# Redesigning a minibinder against Ribonuclease VapC, one residue at a time

The target is Ribonuclease VapC from Actinomycetes.

Target sequence: MIVIDSSALVEALAGDAPADELLTSVAENRLHIPHLLDYEFRNAMRSLLLGGRISEARAEGARIVKAGLPFTRHADDLTAGRAWDLRADFNGYDATYVALAEALDRTLVTTDEKIYKVARKYIDVDLSIDRESAVKPMPSASSLSGPTASDPPAGT

Starting binder, 73 residues: MEEDKEERKEERKRQSKKLRELAENADELSPSAKRVIEKIAEEQSKGDDSEESVETVLSLISGVQEYEREVSR

Here is the predicted structure of the unmutated complex.
């Protein structure tokens, strides 16, 4: 069982080259989500389609596969207090996922490095991205690219 | 009771094979969507008596078939 956020599910179902670990996580687990994910996913499909990033066929295919996945949905009120307590570290949307993963004592799967960097002090986080082809900007000439918790993992 | 387990196991394998064939023939599904479906089908053929896995595969079969019919119009 895992908690998955919108970034990871969008990459898994509509991405160009999702990491194999991400596809495995989605395929072999019951997916725990807040109801929030449904709205974020719909909005992401709309934004990607209207922005020319995916075709209508890719958007529809992703929506169909999502509809068939084994989700367990959680109401906000059990985790809302904890999500509010996390407000110094996360916006309300991200805090919802972190609070849910904490309450369930389950790994949060994300492709968002900012969530990974901060949330791992509270919960177990899986940053499921292809570090070489992630949407993040290329490292600048002035930045060190050595391994850190927030950068591509060394030796993986 | 033992026969029911074997029949359910064979049914899961048949449904997983059907799902993989449907996804393979649905050329307009994204490569990522096809890989998710394939991994789900693989997990079901390895799994035990999970009713949830069966429902997932059946839902995906239905969804892919509807998508394929809509695209073929």
């Amino acid at each position: 069982m895992i908690v998955i956020d919108s970034s990871a599910l969008v990459e898994a179902l509509a991405g160009d080259a999702p990491a194999d670990e991400l596809l495995t996580s989605v395929a072999e687990n019951r997916l725990h989500i807040p109801h929030l994910l449904d709205y974020e996913f719909r909005n992401a499909m709309r934004s990607l389609l209207l922005g020319g990033r995916i075709s209508e066929a890719r958007a529809e295919g992703a929506r169909i596969v999502k509809a068939g996945l084994p989700f367990t949905r959680h109401a906000d009120d059990l985790t809302a207090g904890r999500a509010w307590d996390l407000r110094a570290d996360f916006n309300g949307y991200d805090a919802t996922y972190v609070a849910l993963a904490e309450a369930l004592d389950r790994t949060l799967v994300t492709t968002d490095e900012k969530i990974y960097k901060v949330a791992r002090k509270y919960i177990d986080v899986d940053l499921s991205i292809d570090r070489e082809s992630a949407v993040k900007p290329m490292p600048s000439a002035s930045s060190l690219s050595g391994p850190t918790a927030s950068d591509p993992p060394a030796g993986t | 009771m033992e026969e029911d387990k074997e029949e359910r196991k064979e049914e899961r394998k048949r449904q997983s094979k059907k799902l993989r064939e449907l996804a393979e023939n649905a050329d307009e599904l994204s490569p990522s969507a096809k890989r998710v479906i394939e991994k789900i089908a693989e997990e079901q053929s390895k799994g035990d008596d999970s009713e949830e896995s069966v429902e997932t595969v059946l839902s995906l079969i239905s969804g892919v078939q509807e998508y394929e019919r809509e695209v073929s119009r």

Everything here is computed, not measured: each structure is a model, and each effect comes from comparing how a structure prediction model scores the interfaces.

## Helix 2 and helix 3 face the target

The first variant is V36→R. V36 sits on the binder's helix 2, where it rests against the target's L13. Tried V36→R; binding to the target drops, per model, so the starting design remains the running best. The new side chain can't be placed reliably. A likely reason is that arginine is too long and too charged for a spot beside a leucine.

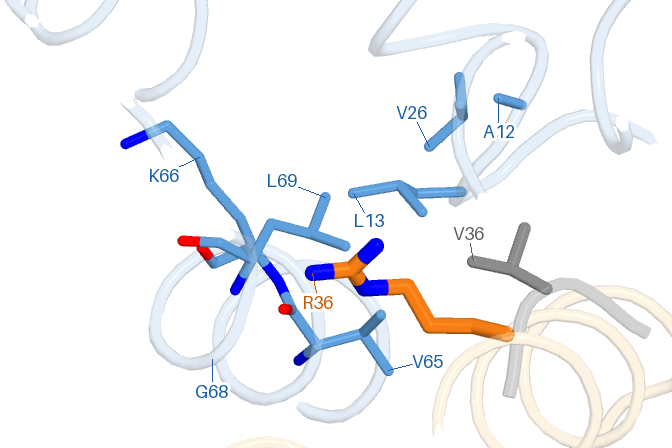
V36→R laid onto the earlier pose, near the target's L13 and V26, with the old side chain gray, the new one orange and the target's residues blue. Dashes in these pictures mark polar contacts in a single prediction; the text follows the consensus of the predictions, so the two can differ.

Next is T56→K, on helix 3. T56 makes only marginal contact with the target's G68 and P70. As long as T56→K is included, the binder is predicted to track the running best closely, so it isn't carried forward. The lysine hydrogen-bonds to the backbone of the target's A27 and N29 and lies against P70, which the binder's E55 now touches too. The contacts don't explain why these additions bring no predicted gain.

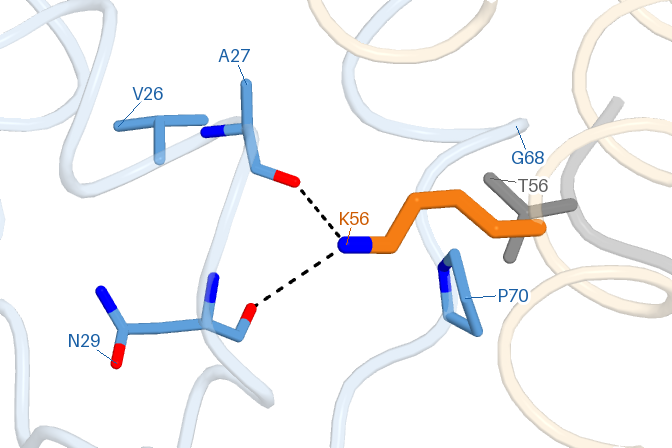
T56→K beside the target's A27, N29 and P70.

The third variant, E43→L, is back on helix 2. E43 lies against the target's E28, two negative charges close together. With E43→L in place, the binder matches the running best, in prediction, and the design stays as it was. L43 touches the target's A27 as well as E28. Losing the like-charge pairing might be expected to help, but leucine offers E28 no polar partner either, which may be why little changes.

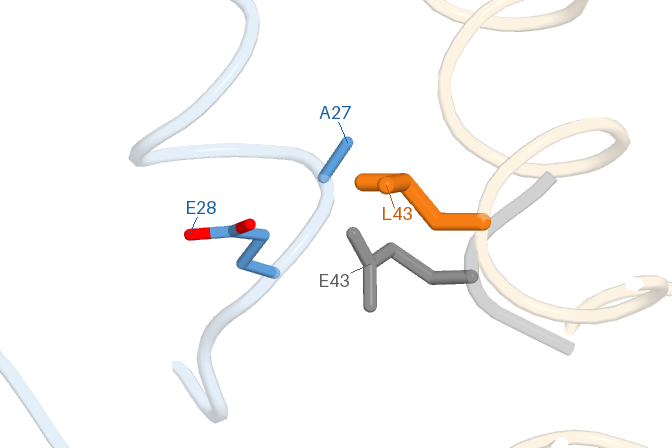
E43→L against the target's A27 and E28.

## The loop before helix 2, and two helix positions

L29→N moves to the loop leading into helix 2, where L29 covers the target's G61. I'd call L29→N a loser for binding the target, as modelled, and the running best stands. The model has no dependable position for the asparagine. Swapping a greasy side chain for a polar one probably gives up the nonpolar contact here.

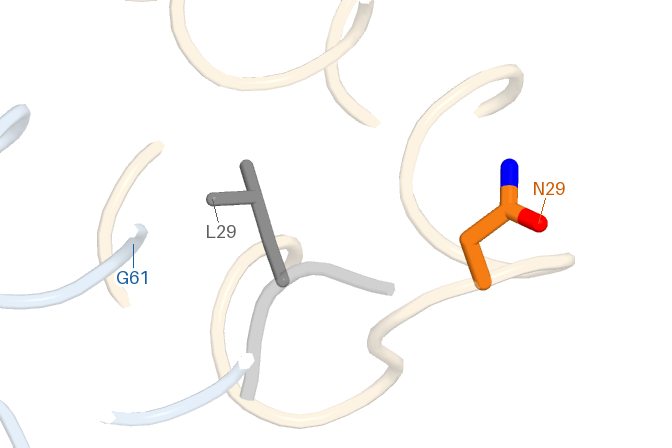
L29→N laid onto the earlier pose, next to the target's G61.

R35→K tests helix 2, where R35 lies along the target's L23. The replacement leaves the binder an equally good binder, by prediction, and is not kept. K35 still lies along L23, although the binder's S32 loses its hydrogen bond to the backbone of L13. Lysine keeps the positive charge and much of the length, which probably explains the tie.

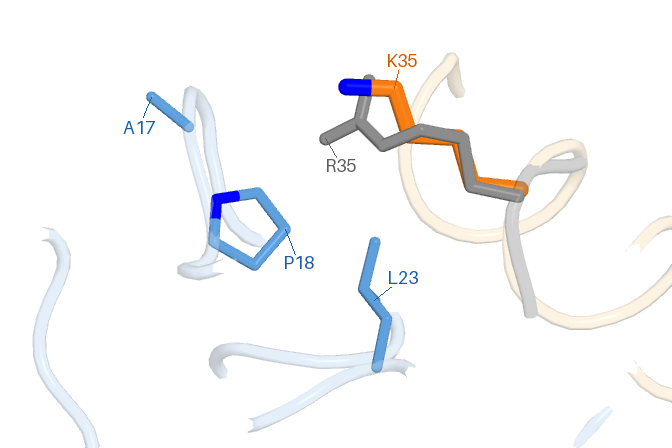
R35→K near the target's L23 and P18.

Y67→N sits on helix 3, where Y67 rests on the target's E60 and I64. Tried Y67→N; binding to the target drops, per model, and the tyrosine stays. The asparagine has no trustworthy placement. It is smaller and lacks the aromatic ring, so it likely can't cover the same surface.

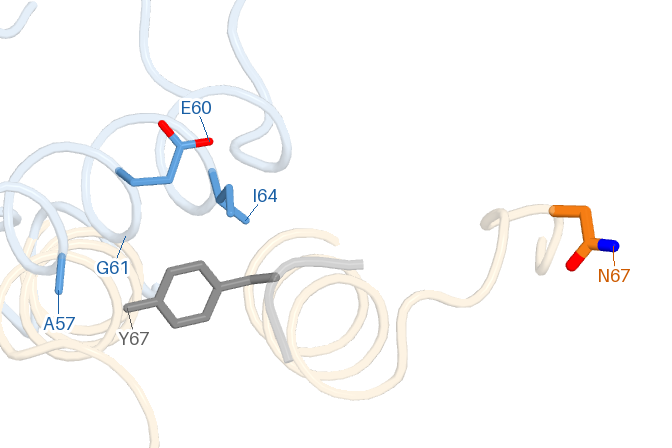
Y67→N laid onto the earlier pose, near the target's E60 and I64.

## Position 28 and its helix 2 neighbors

E28→F changes the loop residue just before L29. The binder's E28 makes only slight contact with the target's A57. As long as E28→F is included, the binder is predicted to outbind the running best, and F28 is carried forward. The phenylalanine covers the target's A57, G61 and I64, while the binder's S32 loses its hydrogen bond to the backbone of L13. A large aromatic ring plausibly suits this mostly nonpolar patch better than a charged glutamate.

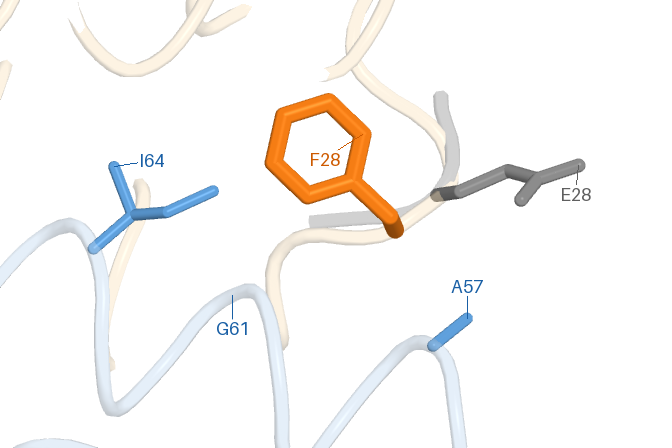
E28→F over the target's A57, G61 and I64.

The next variant makes two replacements, F28→L and R35→L. F28 covers the target's A57, G61 and I64; R35 now forms a salt bridge with the target's D20 and still touches L23. With both in place, the binder underperforms the running best by a wide margin, in prediction, so neither is kept. Neither leucine has a reliable position. The pair removes both an aromatic ring and a positive charge facing an aspartate, and either loss could matter; this variant can't separate them.

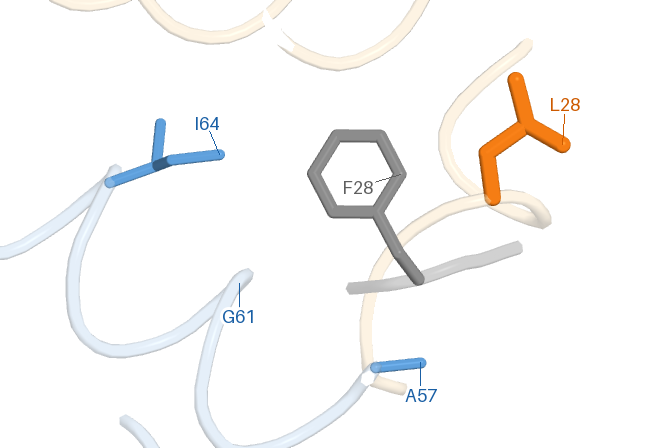
F28→L near the target's A57, G61 and I64.

I37→V trims a helix 2 residue that touches the target's V65. I'd call I37→V a clear winner for binding the target, as predicted, by a large step, and V37 joins F28 in the running best. V37 still touches V65. Elsewhere, the binder's A33 picks up contact with the target's L13, while S30 moves off R58. Such small shifts don't really explain so large a predicted gain.

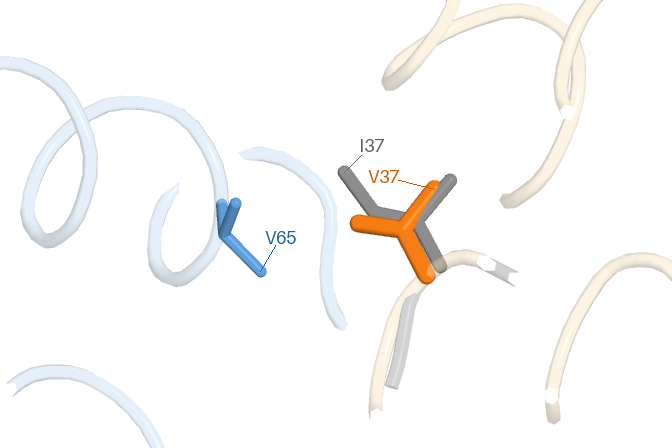
I37→V against the target's V65.

## The tight start of helix 2

S32→H is at the start of helix 2. S32 hydrogen-bonds to the backbone of the target's A12 and G15 and sits against P18. The replacement leaves the binder a much weaker binder, by prediction, and serine stays. The histidine can't be placed with confidence. It is far bulkier than serine, so crowding is a reasonable suspicion.

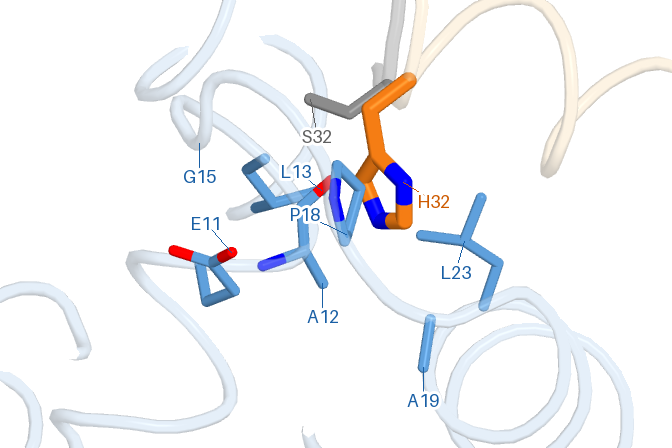
S32→H laid onto the earlier pose, near the target's A12, G15 and P18.

Another double variant combines D27→W in the loop with V36→A on helix 2. D27 makes a hydrogen bond from its own backbone to the target's R58, while V36 touches the target's L13 and L23. Tried D27→W with V36→A; binding to the target drops sharply, per model, and both are left behind. Neither new side chain has a dependable position. Alanine may be too small to fill V36's place, but the tryptophan could equally be to blame.

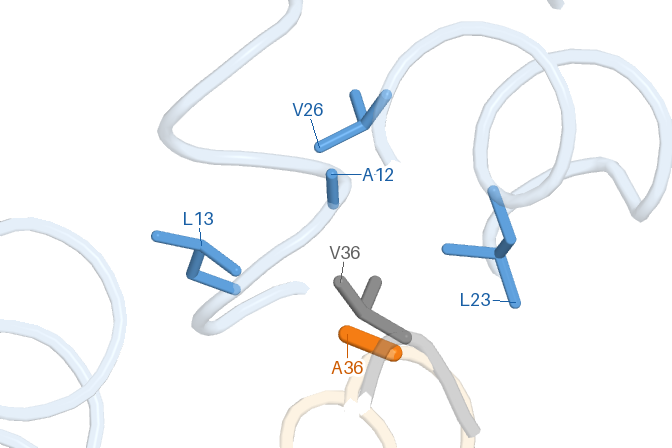
V36→A laid onto the earlier pose, near the target's L13 and L23.

S32→G and E43→Q come together next. S32 still bonds to the backbone of A12 and G15 and touches P18, and the binder's E43 still sits by the target's like-charged E28. As long as both are included, the binder is predicted to outbind the running best, and both are carried forward. G32 grazes A12, P18 and L23, and Q43 stays against E28 without the charge clash. The binder's V36 trades L13 for V26. Extra room at position 32 or the lost charge at 43 could be behind the gain; the pair alone can't say which.

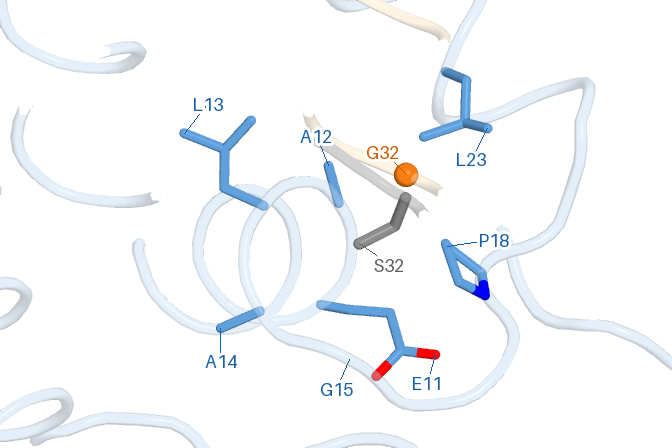
S32→G near the target's A12, G15 and P18.

## K39, midway along helix 2

K39→R tests a well-connected lysine. K39 forms a salt bridge with the target's D20, hydrogen-bonds to T24, and touches L23, T24 and A27. With K39→R in place, the binder matches the running best, in prediction, and lysine is kept. R39 holds the salt bridge and the hydrogen bond, and loses only the contact with L23. Keeping the positive charge fits the tie.

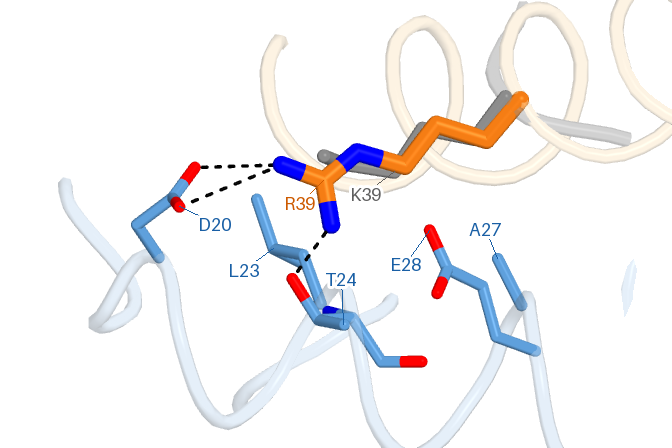
K39→R near the target's D20, T24 and A27.

K39→V removes that charge altogether, along with the salt bridge and hydrogen bond it supports. I'd call K39→V neutral for binding the target, as modelled, and lysine stays again. V39 touches the target's A27 and E28 instead. Perhaps the new nonpolar contact with A27 offsets the lost polar ones; either way, the charge at 39 looks dispensable in these predictions.

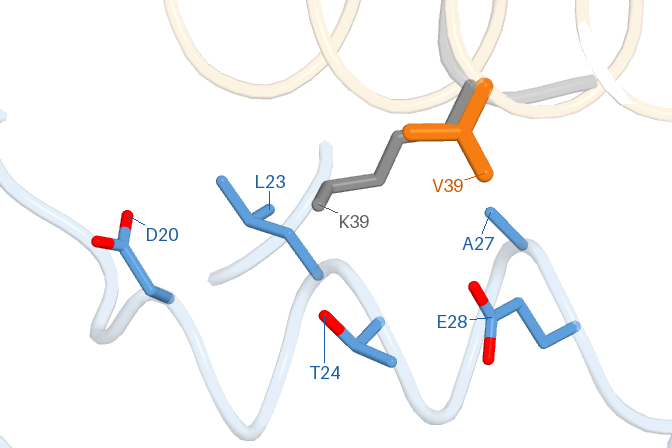
K39→V near the target's D20, A27 and E28.

## The loop and helix 2 again

F28→E puts the original glutamate back in the loop, where F28 covers the target's A57 and G61. The replacement leaves the binder a weaker binder, by prediction, and phenylalanine stays. E28 touches only A57. New contacts appear elsewhere: the binder's S30 with A14, V36 with L13, and Y67 through a hydrogen bond to the backbone of A57. They don't make up the difference, probably because a charged side chain covers this nonpolar patch poorly.

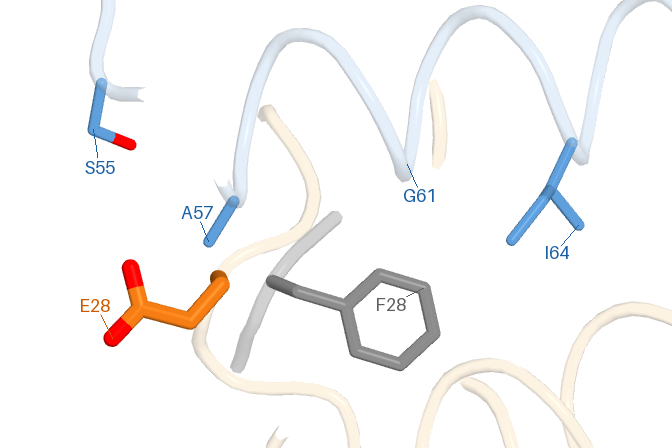
F28→E near the target's A57 and G61.

The next variant pairs S30→D in the loop with V36→L on helix 2. S30 hydrogen-bonds to the backbone of the target's L13 and touches R58; V36 touches L23, V26 and A27. Tried S30→D with V36→L; binding to the target drops, per model, and neither is kept. D30 gains a salt bridge with R58 but loses the bond to L13, while L36 keeps all three of V36's contacts. The binder's D27, R35 and Q43 gain hydrogen bonds to R58, the backbone of P18 and E28, and K39 leaves A27. The contacts don't account for the drop, or show which replacement causes it.

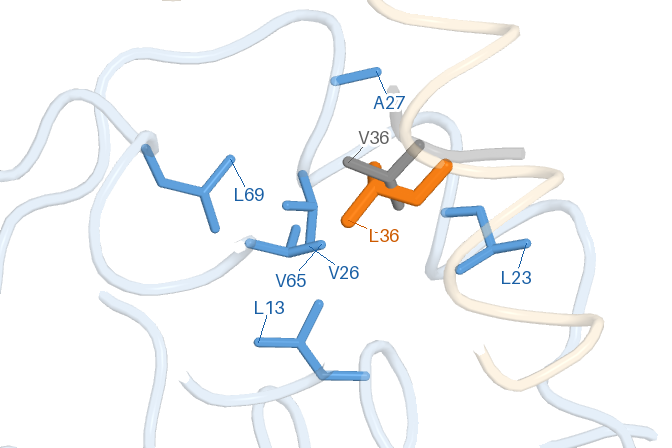
V36→L near the target's L23, V26 and A27.

A33→E adds a charge on helix 2, where A33 touches the target's L13. As long as A33→E is included, the binder is predicted to underperform the running best by a large margin, so alanine stays. On paper E33 does more: it reaches L13, A62 and V65 and hydrogen-bonds to the backbone of A62, while the binder's F28 gains I64. The likely cost is a negative charge set among nonpolar side chains.

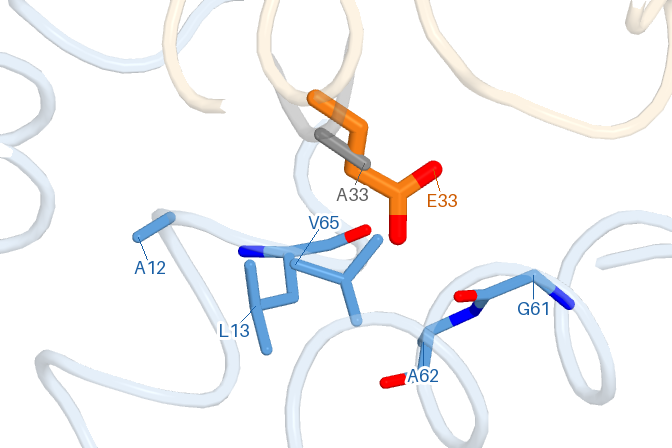
A33→E near the target's L13, A62 and V65.

## The far side of helix 3, and position 43

S53→T and E68→F are both on helix 3, and neither original residue holds a steady contact with the target. With both in place, the binder matches the running best, in prediction, and neither is adopted. The new side chains don't reach the target either, which fits the tie.

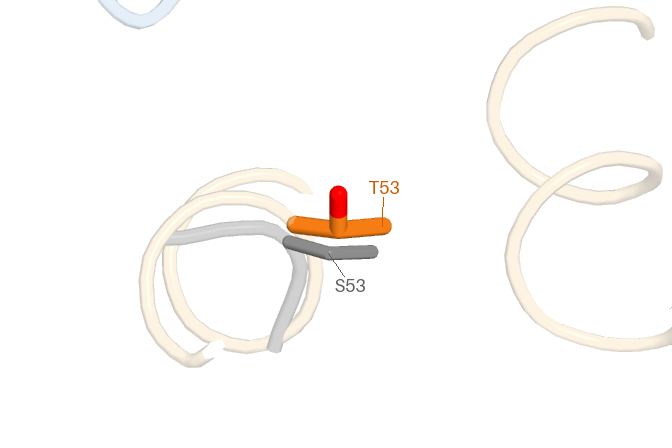
S53→T on helix 3, with no target residue close enough to draw.

Q43→E restores the original glutamate on helix 2, where Q43 lies against the target's E28. I'd call Q43→E neutral for binding the target, as predicted, and glutamine stays. E43 keeps the contact but brings back the like charges. Since G32 without Q43 does about as well as the two together, S32→G probably supplies most of their shared gain.

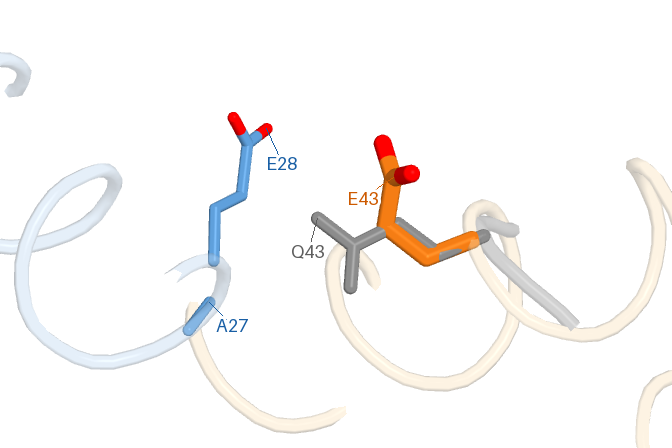
Q43→E against the target's E28 and A27.

## The finished design

The overall best is the running best that carries E28→F, I37→V, S32→G and E43→Q. It is predicted to bind far better than the starting design.

Final binder: MEEDKEERKEERKRQSKKLRELAENADFLSPGAKRVVEKIAEQQSKGDDSEESVETVLSLISGVQEYEREVSR

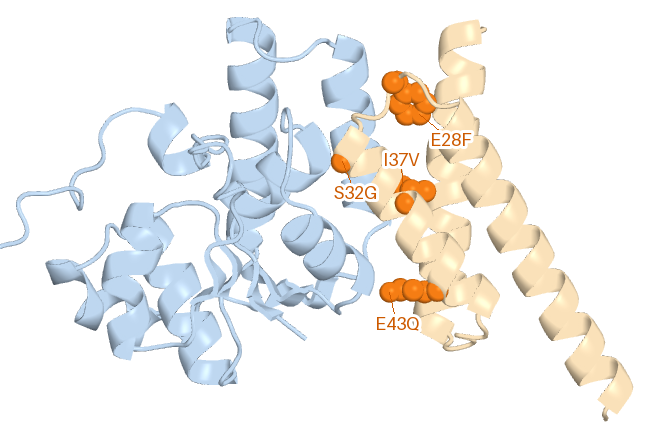
The whole final complex, with the target pale blue, the binder pale orange, and the side chains that differ from the start as orange spheres.

## What this target wants from a binder

The predictions favor a nonpolar loop meeting the target around A57 and G61: an aromatic at 28, where glutamate does worse, and leucine at 29, where asparagine does. On helix 3, Y67 complements this with an aromatic side chain over E60 and I64.

The start of helix 2 favors small side chains. Glycine at 32 looks best and histidine costs a lot, while 33 should stay small and uncharged. At 37, valine is strongly preferred to isoleucine, for reasons the contacts leave open. Valine suits 36: arginine is worse there on its own, while alanine and leucine fail only alongside other replacements, so their verdicts are less certain.

Facing the target's D20, position 35 accepts either arginine or lysine; leucine looks risky but was tried only with F28→L. Positions 39 and 43 are tolerant, so a salt bridge or a relieved charge clash there shouldn't be counted on for gains. The same caution applies to extra contacts from position 56.

Above all, avoid putting charge or bulk where helix 2 meets L13, and don't judge a replacement by its number of contacts: A33→E adds several and is still predicted to bind far worse.